Side-chain swaps in a minibinder against a bacterial IS200-like transposase protein

The target is a bacterial transposase IS200-like domain-containing protein.

Target sequence: MSLFKNKYRIESIRLPEYDYSTPGYYFITICTKNRENLFGEIIHGKLIKTPSAKIVGRCWFDLPNHFRQCALDEFIIVPNHIHGIIVIPDNQTITAVETGLKPVSTLADNANKRYSLSEMVRAFKTFSARRINELHNSTGQQFWQTGYYERIIRNESELFHIRGYIKNNPINWGRDRNNI

Starting minibinder sequence: NLGDEFVEFLKEKAKAEELKEFAELMRGKSLDEAFEYFIDNVEEYFENPEEMLDEFFDLFVKFLKEEFEKEERRNQ

Backbone model:
């Protein structure tokens, strides 16, 4: 039942059973467990990355190699979380370009498999946590906070300003700390 | 700092009184820390967390827009 599905998943509770395979721009925030500053320090508006941060970046940018429906917009790593925009483009456009001249029913059936946003984020969290834990000999340790924040971006104005927020995050980090 | 400016923005612009009250809990945090703090606490603090998430995000984007517009005016 929905209580069973929603009991330990914040994204399920906050966004009622939304179809996350719908084309669109999705703002994503994922935090480290206990908000630990595992990704580095921001110095002069730039994150000085730890090995964990480098793994996270590689796994993020590898997402389109695993999911045909996944395109990437802005992305930033800050000391205890990431922000990114995942774009799910129109699947018909991608399928038509890649299959070429005619649909093959068996190939088209396999190529029409849609992955949800949650499947993509789950894969990212799993791949990155596994590689980080291998680096630290900490297999089975939880690296990410349970769940994640996501929001469909509803219009071009929101997209413009969220893109700016992501791009300027390291620069604004200095303003927030130095304006005391 | 931007965090405290956002707190004042929420106190001025929010329709929900409980969101105005919540904004004080974010005082002293950076803008990014305030965003994370709200996300972490929205389900425990509010009776209608989905409604509060929607209002909070709308105001967050409006705040970013106003900050962008202030910077454009300074560069003219």
């Amino acid at each position: 039942m929905s209580l069973f599905k929603n009991k330990y998943r914040i994204e399920s509770i906050r966004l009622p059973e939304y179809d996350y395979s719908t084309p669109g721009y999705y703002f994503i925030t994922i935090c480290t467990k206990n908000r630990e500053n595992l990704f580095g320090e921001i110095i002069h508006g730039k994150l000085i990355k730890t090995p964990s941060a480098k793994i996270v970046g590689r796994c993020w940018f590898d997402l389109p190699n695993h999911f045909r429906q996944c395109a990437l917009d802005e992305f930033i790593i800050v000391p205890n979380h990431i922000h990114g925009i995942i774009v799910i483009p129109d699947n018909q456009t991608i399928t038509a370009v890649e299959t070429g001249l005619k649909p093959v029913s068996t190939l088209a059936d396999n190529a029409n498999k849609r992955y949800s946003l949650s499947e993509m984020v789950r894969a990212f969290k799993t791949f990155s946590a596994r590689r980080i834990n291998e680096l630290h000999n900490s297999t089975g340790q939880q690296f990410w906070q349970t769940g994640y924040y996501e929001r469909i971006i509803r219009n071009e104005s929101e997209l413009f300003h969220i893109r700016g927020y992501i791009k300027n995050n390291p620069i604004n980090w200095g303003r927030d700390r130095n304006n005391i | 700092n931007l965090g405290d400016e956002f707190v004042e923005f929420l106190k001025e612009k929010a329709k929900a009184e409980e969101l105005k009250e919540f904004a004080e809990l974010m005082r002293g945090k950076s803008l990014d820390e305030a965003f994370e703090y709200f996300i972490d606490n929205v389900e425990e603090y509010f009776e209608n967390p989905e409604e509060m998430l929607d209002e909070f995000f709308d105001l967050f984007v409006k705040f970013l827009k106003e900050e962008f517009e202030k910077e454009e005016r300074r560069n003219q």

All structures and binding changes described here are computed predictions, not measurements.

Is the mutant with binder Glu50 to Asp predicted to bind less or more avidly than the starting design?

Prediction: About equally avidly. In helix 4, Glu50 only grazes target Ile13, Arg14 and Pro16, and Asp50 grazes target Tyr8. Binder Glu43 loses its packing on target Ile13 at no evident cost. The starting design remains the parent, meaning the best design so far.

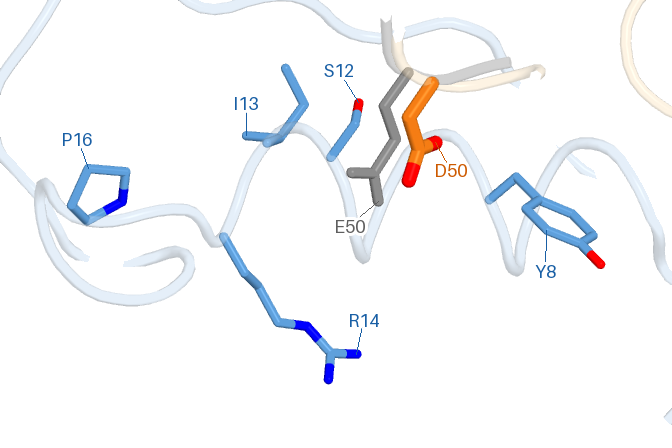
Binder Glu50 to Asp, with the old side chain gray, the new one orange, and target residues including Tyr8, Ile13 and Arg14 blue. Dashes in these pictures mark polar contacts in a single prediction; the text goes by what most predictions agree on, which may be fewer bonds.

Does swapping binder Asn1 to Asp enhance predicted binding?

Prediction: No, binding is essentially unaltered. At the tip of the chain, Asn1 brushes target Asp176 and Asn179, while Asp1 makes no lasting contact. There seems little to lose here, and the parent stays.

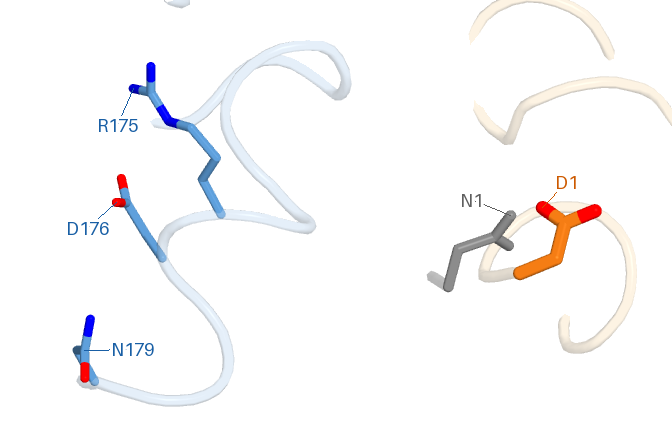
Binder Asn1 to Asp, with target Arg175, Asp176 and Asn179.

Is binder Leu64 to Phe bad news for modelled binding?

Prediction: Yes, binding suffers greatly, and the swap is dropped. Leu64, in helix 4, rests against target His161 and Tyr165. The mutant cannot be placed reliably on the target, so its contacts are unknown, though a rigid ring may not fit where leucine does.

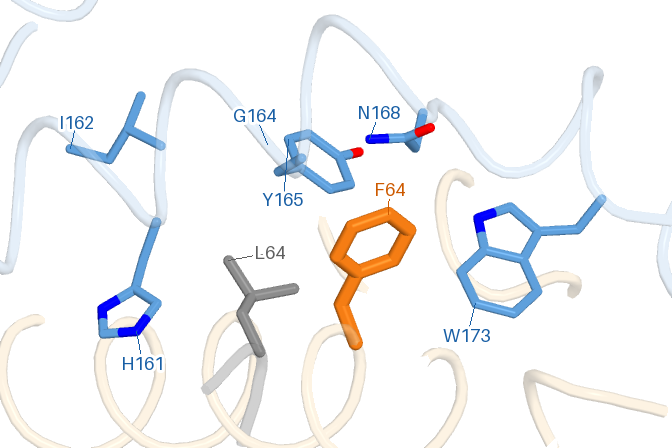
Binder Leu64 to Phe, with target His161, Tyr165 and their neighbours.

Imagine a mutant that differs from the parent only by Leu53 to Lys and Asp54 to Glu. How would its predicted affinity compare?

Prediction: Higher affinity, and this mutant becomes the parent. In helix 4, Leu53 skims target Tyr149 and Arg151, whereas Lys53 has no regular partner. Asp54 forms a salt bridge with target Arg151, and the longer Glu54 reaches Arg154 as well. Elsewhere, binder Leu2 and Ile39 gain packing on target Asp176 and Thr29 respectively, while binder Glu43 leaves target Ile13. The added bridge may help, but neither swap can be credited alone.

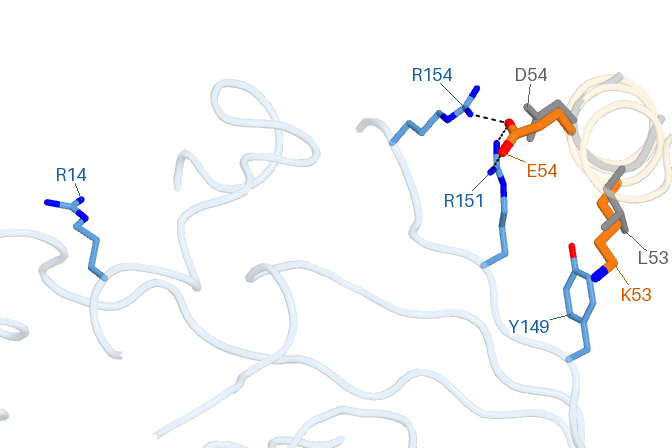
Binder Leu53 to Lys and Asp54 to Glu, with target Tyr149, Arg151 and Arg154.

With binder Asp4 to Glu and Phe57 to His, is the mutant expected to bind less or more avidly than the parent?

Prediction: Less avidly, so neither swap is kept. Position 4, in helix 1, has no stable contact with the target either way. Phe57, in helix 4, lies against target Phe27, Arg151 and Ile162. His57 keeps Arg151 and hydrogen bonds to target Glu158, but gives up both hydrophobic partners. Binder Phe60 also loses target Ile162, and binder Leu2 loses target Asp176. Poorer nonpolar packing is the likely cause, although the swaps are not separated.

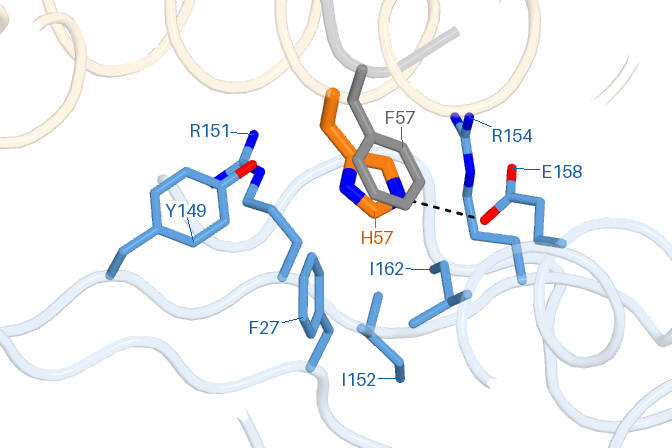
Binder Phe57 to His, with target Phe27, Arg151, Glu158 and Ile162.

Does binder Glu36 to Val enhance computed binding?

Prediction: Yes, it enhances binding, and Val36 joins the parent. In helix 3, Glu36 packs and forms a salt bridge with target Arg35, and hydrogen bonds to target Asn80. Val36 trades the polar bonds for packing against target Cys31, Arg35 and His81, while binder Leu2 slips off target Asp176. This patch apparently suits a compact nonpolar side chain better than a flexible acid.

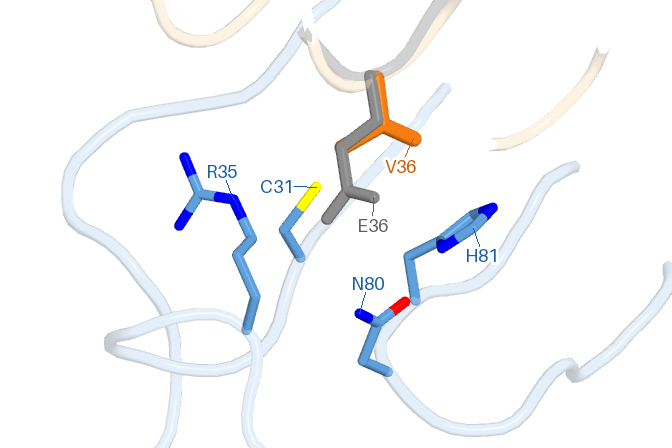
Binder Glu36 to Val, with target Cys31, Arg35, Asn80 and His81.

Does binder Phe57 to Leu spell trouble for predicted binding?

Prediction: Yes, binding suffers, and Phe57 stays. Leucine still meets target Phe27 and Arg151 but no longer Ile162. The binder shifts, and its Lys53 settles on target Tyr149, while its Glu54 loses the bridge to target Arg151 and its Phe60 loses target Ile162. Hydrophobicity alone seems insufficient without the reach of a large ring.

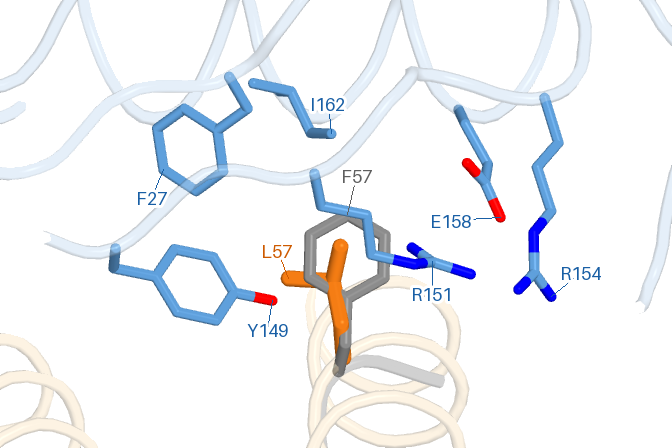
Binder Phe57 to Leu, with target Phe27, Tyr149, Arg151 and Ile162.

Suppose the only change to the parent is Leu64 to His. How would the modelled affinity compare?

Prediction: Lower affinity, so Leu64 is retained. Leucine touches both target His161 and Tyr165, but histidine holds only Tyr165. A new salt bridge from binder Asp58 to target Arg151 does not compensate. Together with the Phe mutant, this suggests that rings fit here less well than a branched aliphatic chain.

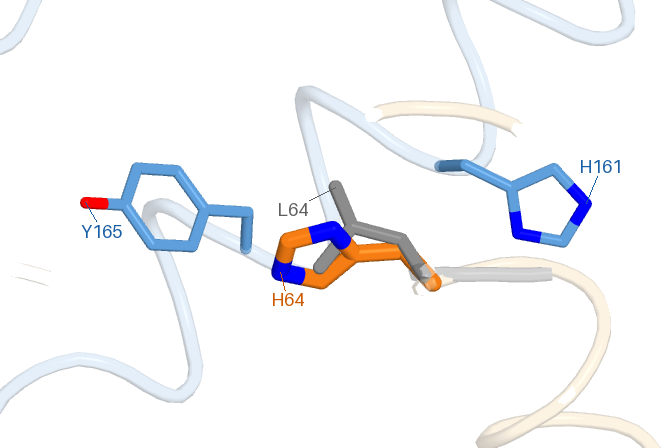
Binder Leu64 to His, with the old binder overlaid on the new pose beside target His161 and Tyr165.

Should the binder with Phe57 to Gln be expected to bind less or more avidly than the parent?

Prediction: Less avidly, and the parent stands. Gln57 leaves target Phe27 and Ile162, lying against target Tyr149 and Arg151 and hydrogen bonding to the backbone of Glu150. Target Arg151 gains a bridge from binder Asp58 and packing from binder Val61, but loses its bridge from binder Glu54. Binder Phe60 again parts from target Ile162. The new contacts appear to be a poor exchange for the hydrophobic ones.

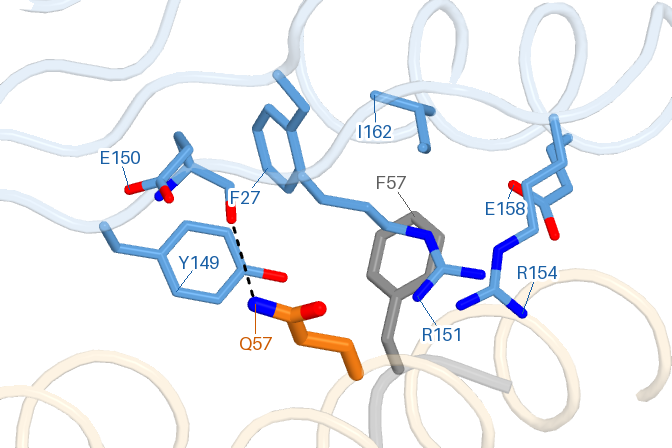
Binder Phe57 to Gln, with target Phe27, Tyr149, Glu150, Arg151 and Ile162.

Do binder Glu54 to Asp and Phe57 to Glu together enhance predicted binding?

Prediction: No, they reduce binding, and both are discarded. The binder shifts, and Asp54 merely brushes target Lys7 and Arg154 in place of the Glu54 bridges. Glu57 abandons target Phe27 and Ile162 for a hydrogen bond to target Tyr149 and a bridge to Arg151. Binder Asp58 also bridges to that arginine, and binder Phe60 loses target Ile162. This resembles the earlier losses at position 57, though either swap may contribute.

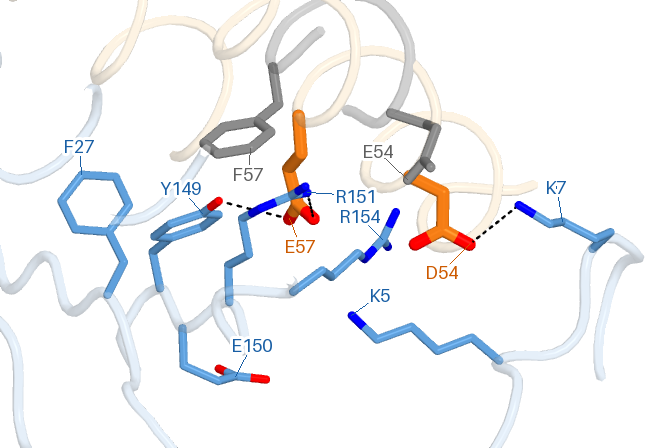
Binder Glu54 to Asp and Phe57 to Glu, with target Lys7, Phe27, Tyr149, Arg151 and Arg154.

Is binder Glu5 to Gly bad news for computed binding?

Prediction: No, it is neutral news. Neither residue at this helix 1 position keeps contact with the target, which probably explains the indifference. The parent is unchanged.

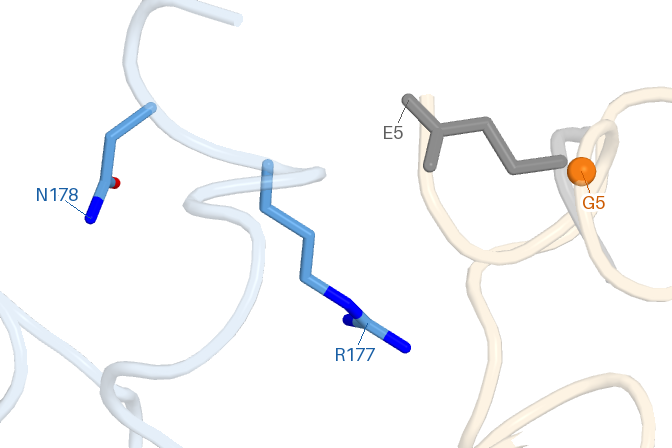
Binder Glu5 to Gly, with target Arg177 and Asn178.

Picture the parent with Glu5 to Ala and Asp58 to Asn. How would its expected affinity compare?

Prediction: Comparable affinity, and neither swap is carried forward. Position 5 stays out of contact. In helix 4, Asp58 bridges to target Arg154 but sits near the like charge of target Glu158, whereas Asn58 hydrogen bonds to Arg154. The lost attraction and the relieved repulsion may roughly cancel.

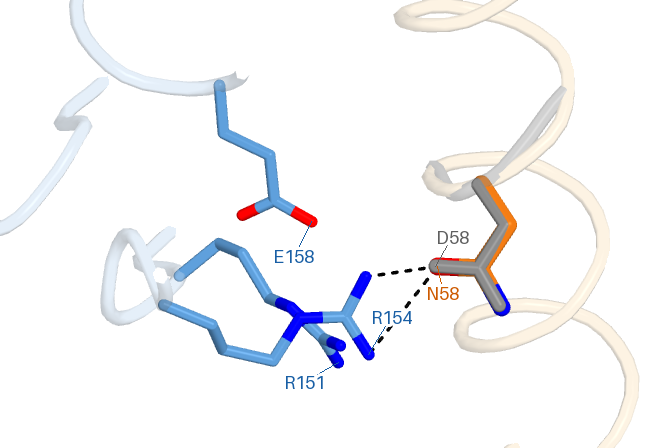
Binder Asp58 to Asn, with target Arg151, Arg154 and Glu158.

Is the mutant with binder Asp40 to Glu modelled to bind less or more avidly than the parent?

Prediction: About equally avidly, so Asp40 stays. In helix 3, Glu40 preserves the salt bridge to target Arg35, adds packing on Arg35 and target Gln145, and hydrogen bonds to the latter. Binder Lys29 now lies near the like charge of Arg35, which may offset these gains.

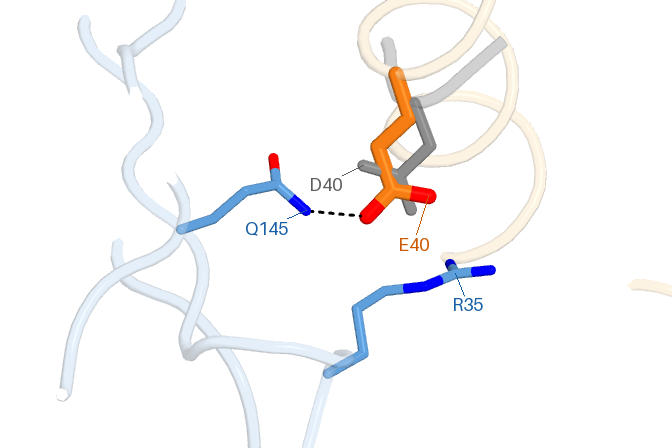
Binder Asp40 to Glu, with target Arg35 and Gln145.

Does pairing binder Asp40 to Thr with Glu54 to Asp enhance predicted binding?

Prediction: No, binding is about the same, and the parent is kept. Thr40 loses the bridge to target Arg35 and only skims it, along with target Cys31 and Gln145. Asp54 bridges to target Arg151 but not Arg154. Both lost bridges seem dispensable here, which cautions against crediting the earlier gain to Glu54 alone.

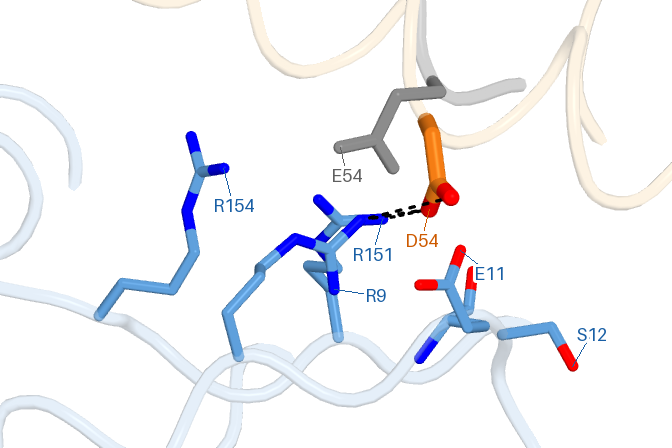
Binder Glu54 to Asp, with target residues including Arg151 and Arg154.

Is binder Phe57 to Trp bad news for modelled binding?

Prediction: No, the news is neutral, and the parent keeps Phe57. Trp57 preserves the packing on target Phe27, Arg151 and Ile162, and adds packing and a hydrogen bond with target Glu158. Binder Phe35 loses contact with target Thr29. Either large aromatic side chain seems able to span this site.

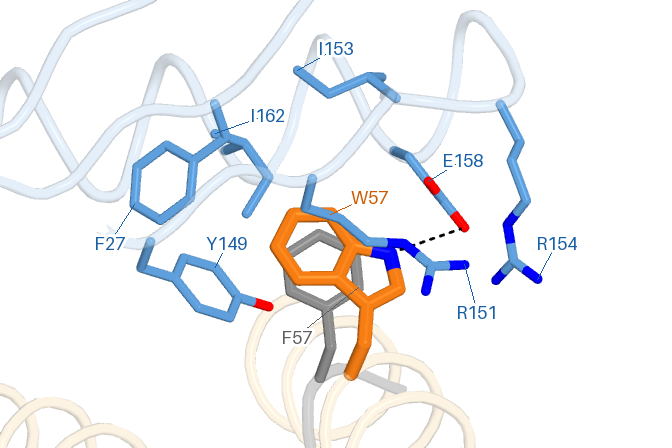
Binder Phe57 to Trp, with target Phe27, Arg151, Glu158 and Ile162.

The best design overall carries Glu36 to Val, Leu53 to Lys and Asp54 to Glu. It is predicted to bind far better than the starting design, with a confidently modelled interface.

Final sequence: NLGDEFVEFLKEKAKAEELKEFAELMRGKSLDEAFVYFIDNVEEYFENPEEMKEEFFDLFVKFLKEEFEKEERRNQ

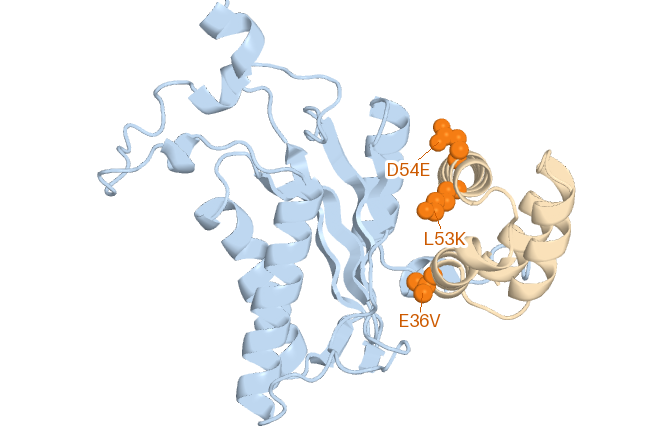
The final complex, with the target pale blue, the binder pale orange, and side chains that differ from the start as orange spheres.

The predictions favor an interface carried by binder helices 3 and 4. They call for a large aromatic residue, Phe or Trp, at binder position 57 against target Phe27, Arg151 and Ile162, leucine at 64 against target His161 and Tyr165, and valine over glutamate at 36 beside target Cys31, Arg35 and His81. Binder Lys53 and Glu54 are favored as a pair. Binder Asp32 hydrogen bonds to target His81, His83 and Tyr165, and binder Phe35, Ile39, Phe60, Val61 and Phe68 add nonpolar packing, though no swap tests them.

Binder positions 40 and 58 face target arginines yet tolerate neutral polar residues in the combinations tried, and swaps at 1, 5 and 50 make little difference. The predictions argue against rings at binder position 64 and against smaller or polar replacements at 57, even when these add a hydrogen bond or salt bridge.